Client: The target is an antitoxin Xre/MbcA/ParS-like toxin-binding domain-containing protein from Steroidobacteraceae: MAADRADLKQLSPALLTKAVFRAVDQLNMTENLSSLLHMSAHEAAQLRAGERVLDPQREEWQGALQVVGLFRTIVEVLGSVERAKAWLGTPNETLGGRPADLLGTPDAGRVHRYLNSVRKHELRMPPPVRREH

The starting design is an 82-residue minibinder: DSKTEKLFLLIGLPENPLEARIMAKLLANIFIEAAKKKNGGKISKKEVKKIKKEAEKIIDILPKNPEKGKKEAEKFLKKLDN

The predicted pose of the binder on its target:
């Protein structure tokens, strides 16, 4: 976890913010920004407008690193942004809903545990349906 | 996805000189690590300077021709891996 974020430490706050926006937008999670960053919808709108900056002393900073980390992990596990977006938006029987809807709620941990389980046990689980390249 | 592809997915295209400078540093670090891995953890200052120049050149290409810039980054990374 700390080693996986070594290159992220080179991002300026402005560039980290850009990466967060790109991550949520590419994953079709734009409406989840405020909850993912642990801030109000008003504060998230201010961030989008450039009227606010990420504060390293608030939960939003760790939220931003977590969002970028999630983006990298889910794209790696699923093989592409398109597959990651599709998975997040598709009801998942094991999770009991769309993973995108669970992220940013108190149930976000279930999504993270599910993805870690898939990555940890990939050889012991049935592979996903063959994807087109 | 290669490390260069993941970088460009995350940050996109440089939109100003500061972004370009930071992106060039990040790209150079990816190249330096690849070169060190092949050479038993060693890299000369001269080689580092050449890699940084190549990374800067590639980042300068990106806003003008994103596909070419991404292709050049992947090509150079593979050259370092042999």
């Amino acid at each position: 976890m700390a080693a996986d974020r070594a290159d992220l430490k080179q991002l300026s706050p402005a560039l980290l913010t850009k990466a967060v926006f790109r991550a949520v937008d590419q994953l079709n999670m734009t409406e989840n920004l405020s909850s993912l960053l642990h801030m109000s919808a008003h504060e998230a709108a201010q961030l989008r407008a450039g009227e606010r900056v990420l504060d390293p002393q608030r939960e939003e900073w760790q939220g931003a690193l977590q969002v970028v980390g999630l983006f990298r992990t889910i794209v790696e596990v699923l093989g592409s942004v398109e597959r990651a977006k599709a998975w997040l938006g598709t009801p998942n029987e094991t999770l009991g809903g769309r993973p995108a809807d669970l992220l940013g709620t108190p149930d976000a941990g279930r999504v993270h545990r599910y993805l870690n389980s898939v990555r940890k046990h990939e050889l012991r689980m049935p592979p996903p349906v063959r994807r087109e390249h | 996805d290669s490390k260069t592809e993941k970088l460009f997915l995350l940050i996109g295209l440089p939109e100003n000189p500061l972004e370009a400078r930071i992106m060039a540093k990040l790209l150079a670090n990816i190249f330096i690590e690849a070169a060190k891995k092949k050479n038993g953890g060693k890299i000369s200052k001269k080689e580092v300077k050449k890699i940084k120049k190549e990374a800067e050149k590639i980042i300068d290409i990106l806003p003008k021709n994103p596909e070419k810039g991404k292709k050049e980054a992947e090509k150079f990374l593979k050259k370092l891996d042999n």

How does it sit on the target?

Consultant: All structures and binding effects here are inferred by computation, not observed. From the binder's first helix, L9 rests on target F71 and V81, L10 on target A19, V68 and F71, and I11 on target L15. The binder's backbone adds hydrogen bonds, from L9 to target R22 and Q26, from L10 to R22, and from I11 and L13 to target K18.

Binder E15 and E19 form salt bridges with that same lysine. In the binder's second helix, E19 and I22 lie against target L15, and N29 hydrogen-bonds to target Q10. This is our initial baseline.

Client: What happens with the binder mutations L9V and E15D?

Consultant: Predicted affinity is lower, so the baseline stands. Both side chains get shorter, which may pull them away from target F71, V81 and K18. The candidate has no reliable modelled placement, however, and neither mutation can be blamed individually.

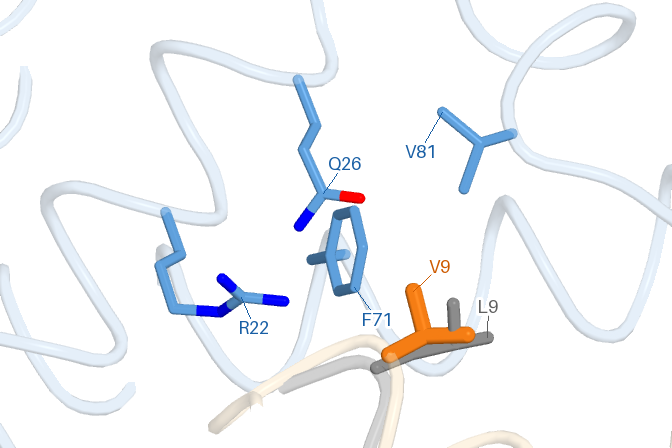
L9V is shown with the old side chain in gray, the new one in orange, and target R22, Q26, F71 and V81 in blue. Each close-up shows one of several predicted models, with close polar atoms joined by dashes; some don't hold up in repeat predictions, and the text doesn't count them.

Client: How about G12Y?

Consultant: That is a large predicted loss. Binder G12 sits in the loop after the first helix and only grazes target R22. With tyrosine, no dependable pose emerges. Glycine needs little room and allows unusual backbone angles, so replacing it may disturb the hydrogen bonds on either side.

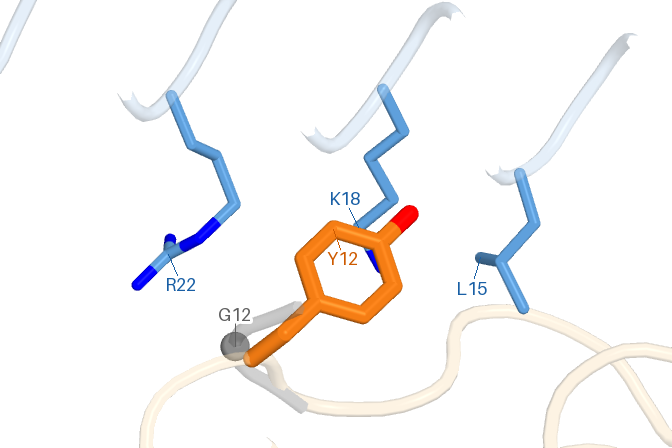
G12Y is laid onto the earlier design's pose beside target L15, K18 and R22.

Client: And L9W together with G12F?

Consultant: This candidate is inferior by the score, and its position on the target is uncertain. Tryptophan could crowd the leucine's site at target F71 and V81, while phenylalanine could strain the loop near target R22. The two effects cannot be separated here.

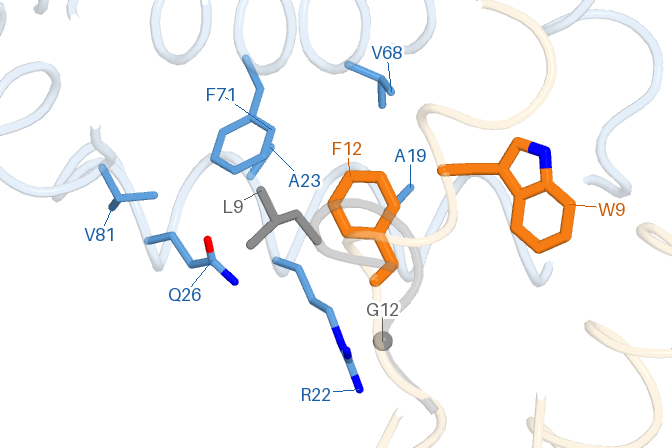
G12F and L9W appear with target A19, R22, A23, Q26, V68, F71 and V81.

Client: What does I22E do?

Consultant: It is expected to enhance affinity greatly, and it becomes the baseline. This second-helix position touches target L15 both before and after. Elsewhere, binder K6 gains contact with target R72 and binder L9 with target V75, while L9 loses its bond to target Q26 and L10 leaves target A19. Glutamate may suit a partly exposed site better than isoleucine, but these shifts do not explain so large an effect.

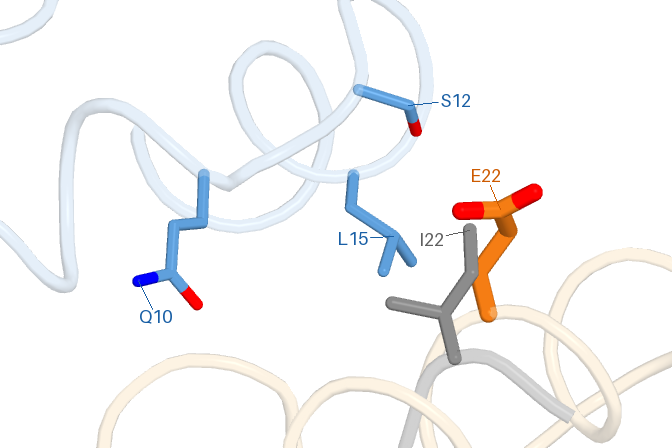
I22E is shown near target Q10, S12 and L15.

Client: Suppose we add D1P and I11F.

Consultant: Predicted affinity is higher, and both are carried forward. Binder D1 has no steady partner, whereas proline lies against target V75 and G79. Phenylalanine keeps the backbone bond to target K18 and extends the packing from target L15 to L11 and A19.

Binder L9 and L10 regain target Q26 and A19, and binder K6 reaches target V75, although binder L9, L10 and E19 stop packing against target V75, R72 and K18, respectively. Broader nonpolar contact plausibly helps, but the credit belongs to the pair.

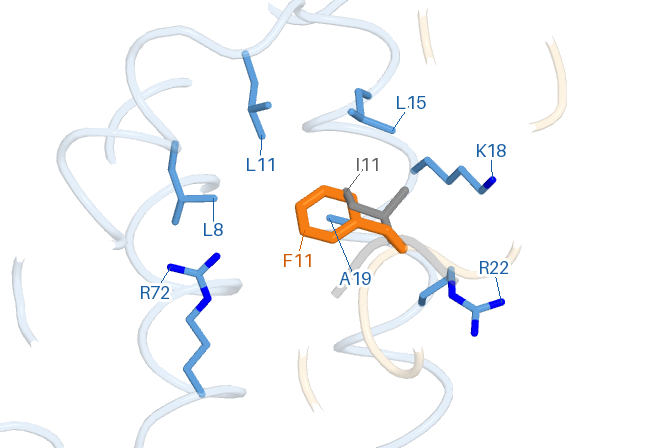
I11F is shown among target L8, L11, L15, K18, A19, R22 and R72.

Client: How does K6I compare?

Consultant: It is superior by the score and joins the baseline. Lysine at this first-helix position touches target V75 and forms a salt bridge with E76. Isoleucine nestles against target F71, R72, V75 and E76, while binder K3 takes over the salt bridge and binder L10 regains target R72. The binder seems to gain hydrophobic packing without giving up the charge pair.

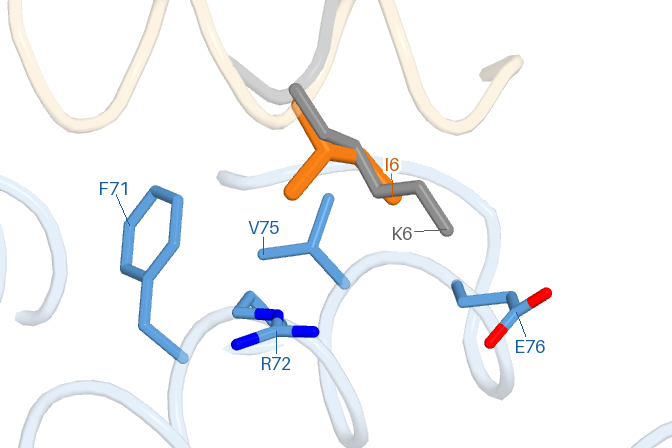
K6I is shown with target F71, R72, V75 and E76.

Client: What about F11P with E15S?

Consultant: Predicted affinity is far lower, and the candidate finds no convincing pose. Proline removes the ring that covers target L11, L15 and A19, and may distort the backbone that bonds to target K18. Serine also lacks the charge for a salt bridge with that lysine. Either mutation could contribute.

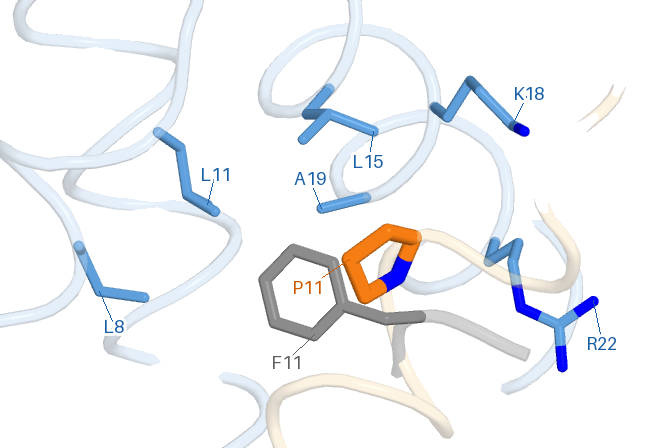
F11P appears with target L8, L11, L15, K18, A19 and R22.

Client: And L13V?

Consultant: Predicted affinity is essentially unchanged, so the baseline keeps leucine. Both residues bond to target K18 through the backbone, which may be why this side-chain swap in the loop matters little. Binder L10 loses contact with target A19 and A23 at no evident cost.

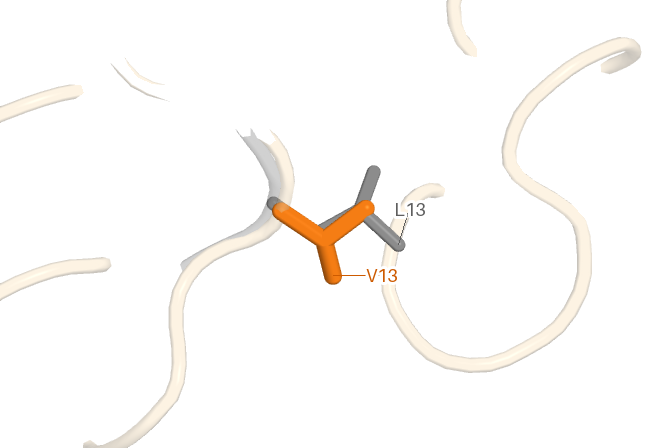
L13V is shown with no target residue close enough to be drawn.

Client: What comes of P1M and L10V?

Consultant: They are about level with the baseline by the score, and neither is kept. Methionine touches target G79 as proline does. Valine retains target F71, R72 and the backbone bond to R22, but no longer reaches A19, A23 or V68. Binder L9 picks up target V75 and V81, while binder I6 loses target F71. Repacking may offset the smaller side chain.

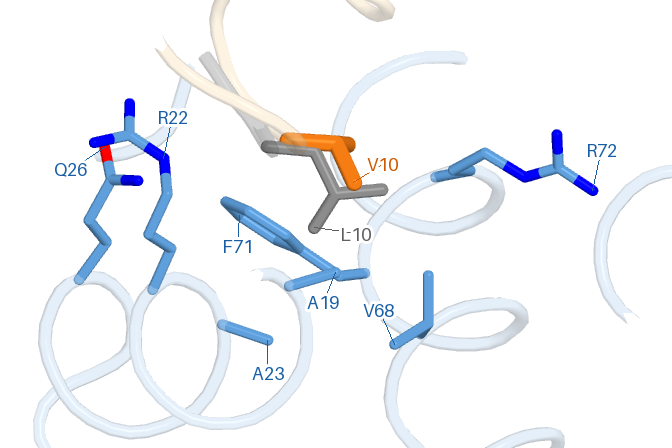
L10V is shown among target A19, R22, A23, Q26, V68, F71 and R72.

Client: How do I6R and L10Y fare?

Consultant: Together they are expected to reduce affinity. Arginine merely brushes target V75, giving up isoleucine's broad contact, and binder K3 loses its salt bridge to target E76. Tyrosine keeps target R22, F71 and R72 but loses A19, A23 and V68. Binder F8 gains a backbone bond to target R22, and binder L9 gains target V75 and V81, apparently without making up the difference. A positive charge near target R72 may be unfavorable, though this pair does not isolate it.

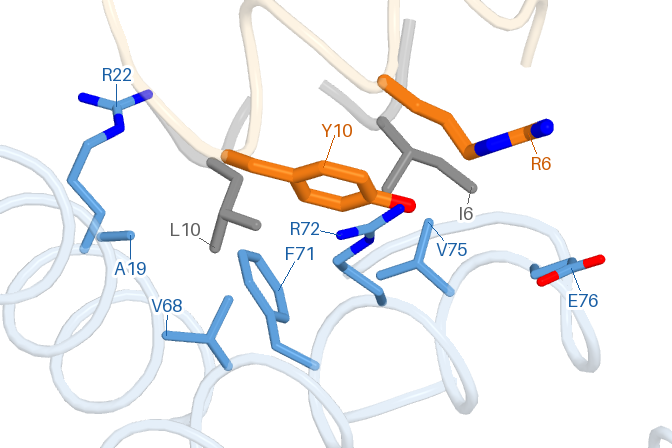
L10Y and I6R appear with target A19, R22, V68, F71, R72, V75 and E76.

Client: What about K3T and F11W?

Consultant: That candidate is far inferior by the score, with no trustworthy placement. Threonine cannot form the salt bridge to target E76, and tryptophan may be too bulky for the surface formed by target L11, L15 and A19. Which matters more is unresolved.

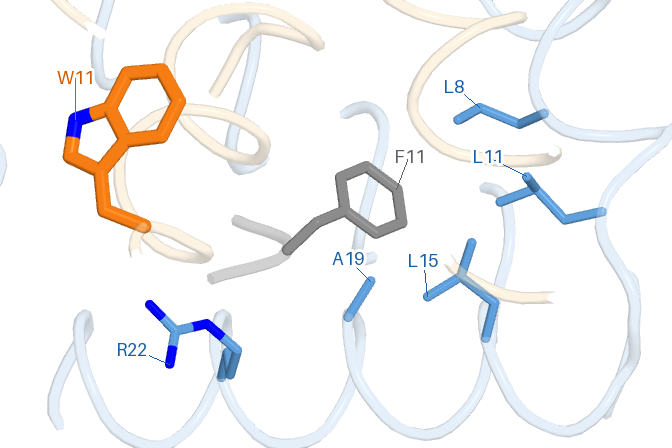
F11W is laid onto the earlier design's pose among target L8, L11, L15, A19 and R22.

Client: Suppose L10V is paired with G12Y.

Consultant: The predicted loss is large, and the binding arrangement becomes uncertain. Valine shortens a side chain that reaches target A19, A23 and V68, but it is tolerated alongside P1M. G12Y alone gives a large predicted loss in the starting design, so the loop mutation beside target R22 is the likelier cause.

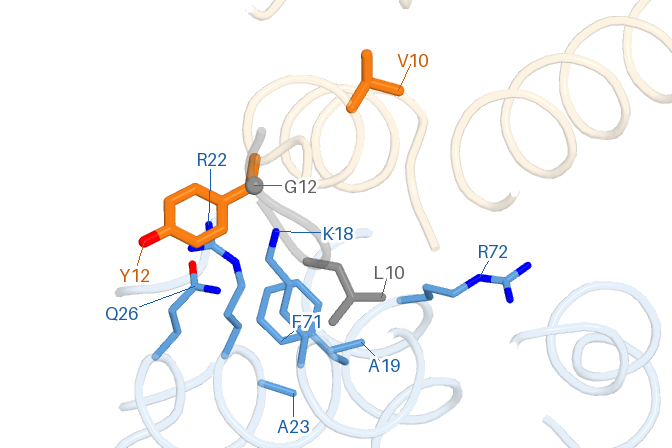
L10V and G12Y are laid onto the earlier design's pose with target K18, A19, R22, A23, Q26, F71 and R72.

Client: What does P1T do?

Consultant: It makes no appreciable difference to predicted affinity, and proline stays. Where proline rests on target G79, threonine hydrogen-bonds to that residue's backbone and touches target V75. Binder L10 loses target A19 and A23. The binder's terminus appears to accept quite different side chains.

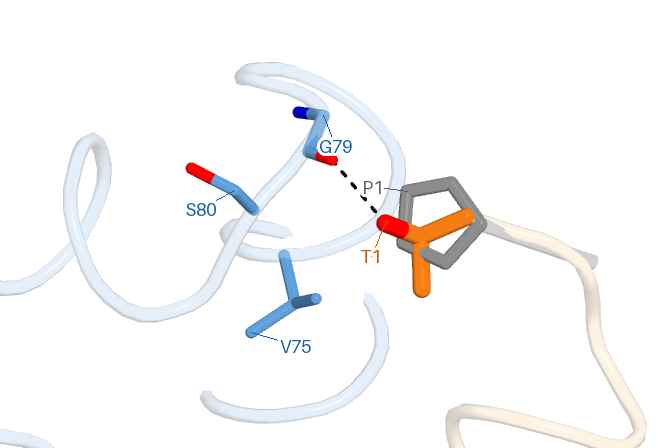
P1T is shown beside target V75, G79 and S80.

Client: And L10S with G12E?

Consultant: These are expected to reduce affinity sharply, and no reliable pose results. Small, polar serine is a poor substitute for leucine against target A19, A23, V68 and F71. Glutamate might in principle pair with target R22, but it replaces the glycine that the loop seems to need. Both could be responsible.

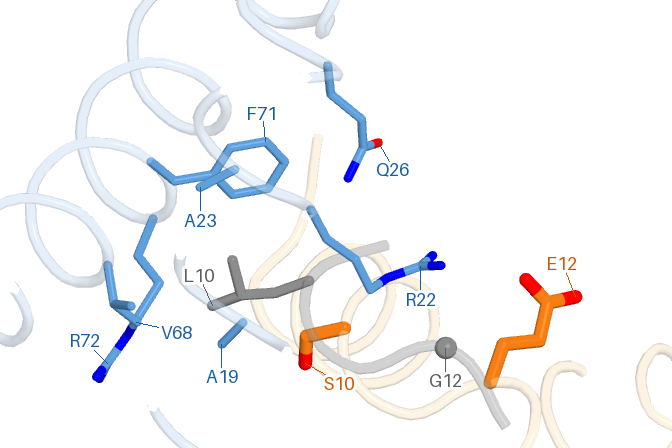
L10S and G12E are laid onto the earlier design's pose with target A19, R22, A23, Q26, V68, F71 and R72.

Client: How does E47K compare?

Consultant: It is about equal by the score, so the baseline stands. This position in the binder's third helix has no steady target contact with either residue, which probably explains why reversing its charge matters little.

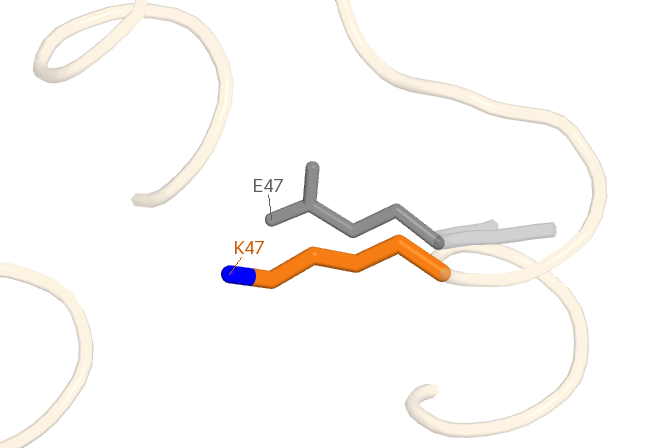
E47K is shown with no target residue near enough to be drawn.

Client: What about L9W with L10V?

Consultant: Predicted affinity is lower. Tryptophan keeps the backbone bonds to target R22 and Q26, adds a hydrogen bond to Q26, and spreads from target F71 onto A23, Q26, L27, V75 and V81. Valine retains target A19, R72 and the bond to R22, but loses A23, V68 and F71. Binder I6 also loses F71. The large ring may displace its neighbors, so wider contact at one position need not improve the whole interface.

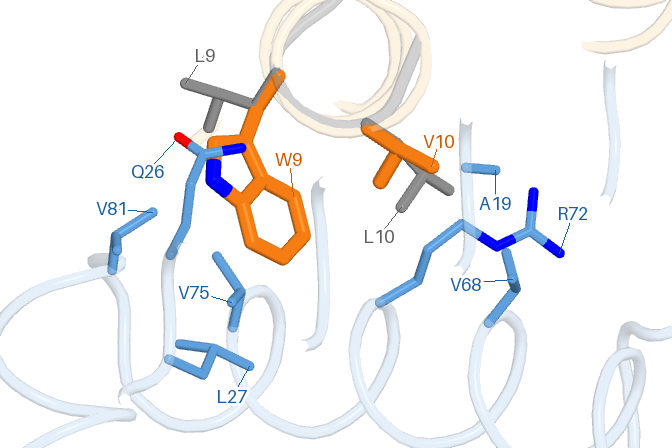
L10V and L9W appear with target A19, Q26, L27, V68, R72, V75 and V81.

Client: Which design ranks highest overall?

Consultant: The baseline carrying D1P, K6I, I11F and I22E, with far higher predicted affinity than the start: PSKTEILFLLFGLPENPLEAREMAKLLANIFIEAAKKKNGGKISKKEVKKIKKEAEKIIDILPKNPEKGKKEAEKFLKKLDN

Its interface is modelled with confidence. Here binder E22 lies against target L11, S12 and L15 and hydrogen-bonds to both the side chain and backbone of S12, which may help explain the preference for glutamate. Binder L26 rests on target D7 and L11.

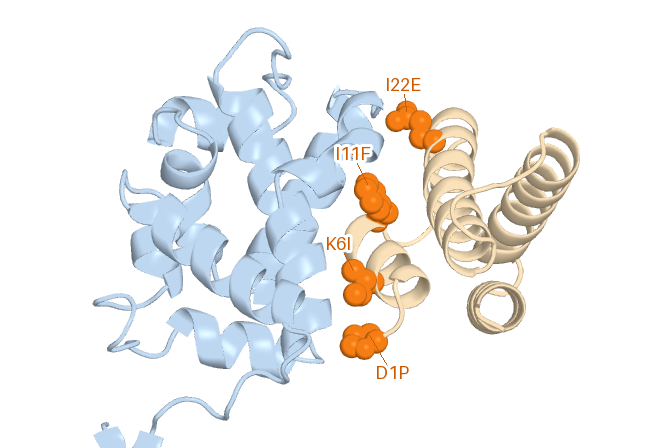
The whole final complex is shown with the target in pale blue, the binder in pale orange, and side chains that differ from the start as orange spheres.

Client: So what does this target want from a binder?

Consultant: The predictions favor a hydrophobic face on the first helix, with isoleucine at 6 and leucines at 9 and 10 around target F71. Phenylalanine at 11 covers target L11, L15 and A19, though its predicted gain is shared with D1P. Around that face, they favor glutamate at 22 near target S12. The best design also keeps binder K3 opposite target E76, binder E15 and E19 around target K18, and the backbone bonds to target K18, R22 and Q26.

Binder positions 1, 13 and 47 tolerate the mutations considered. The clearest thing to avoid is replacing G12, since every candidate that does so shows a predicted loss. Paired mutations also argue, less directly, against arginine at 6, valine or tryptophan at 9, serine or tyrosine at 10, and proline or tryptophan at 11.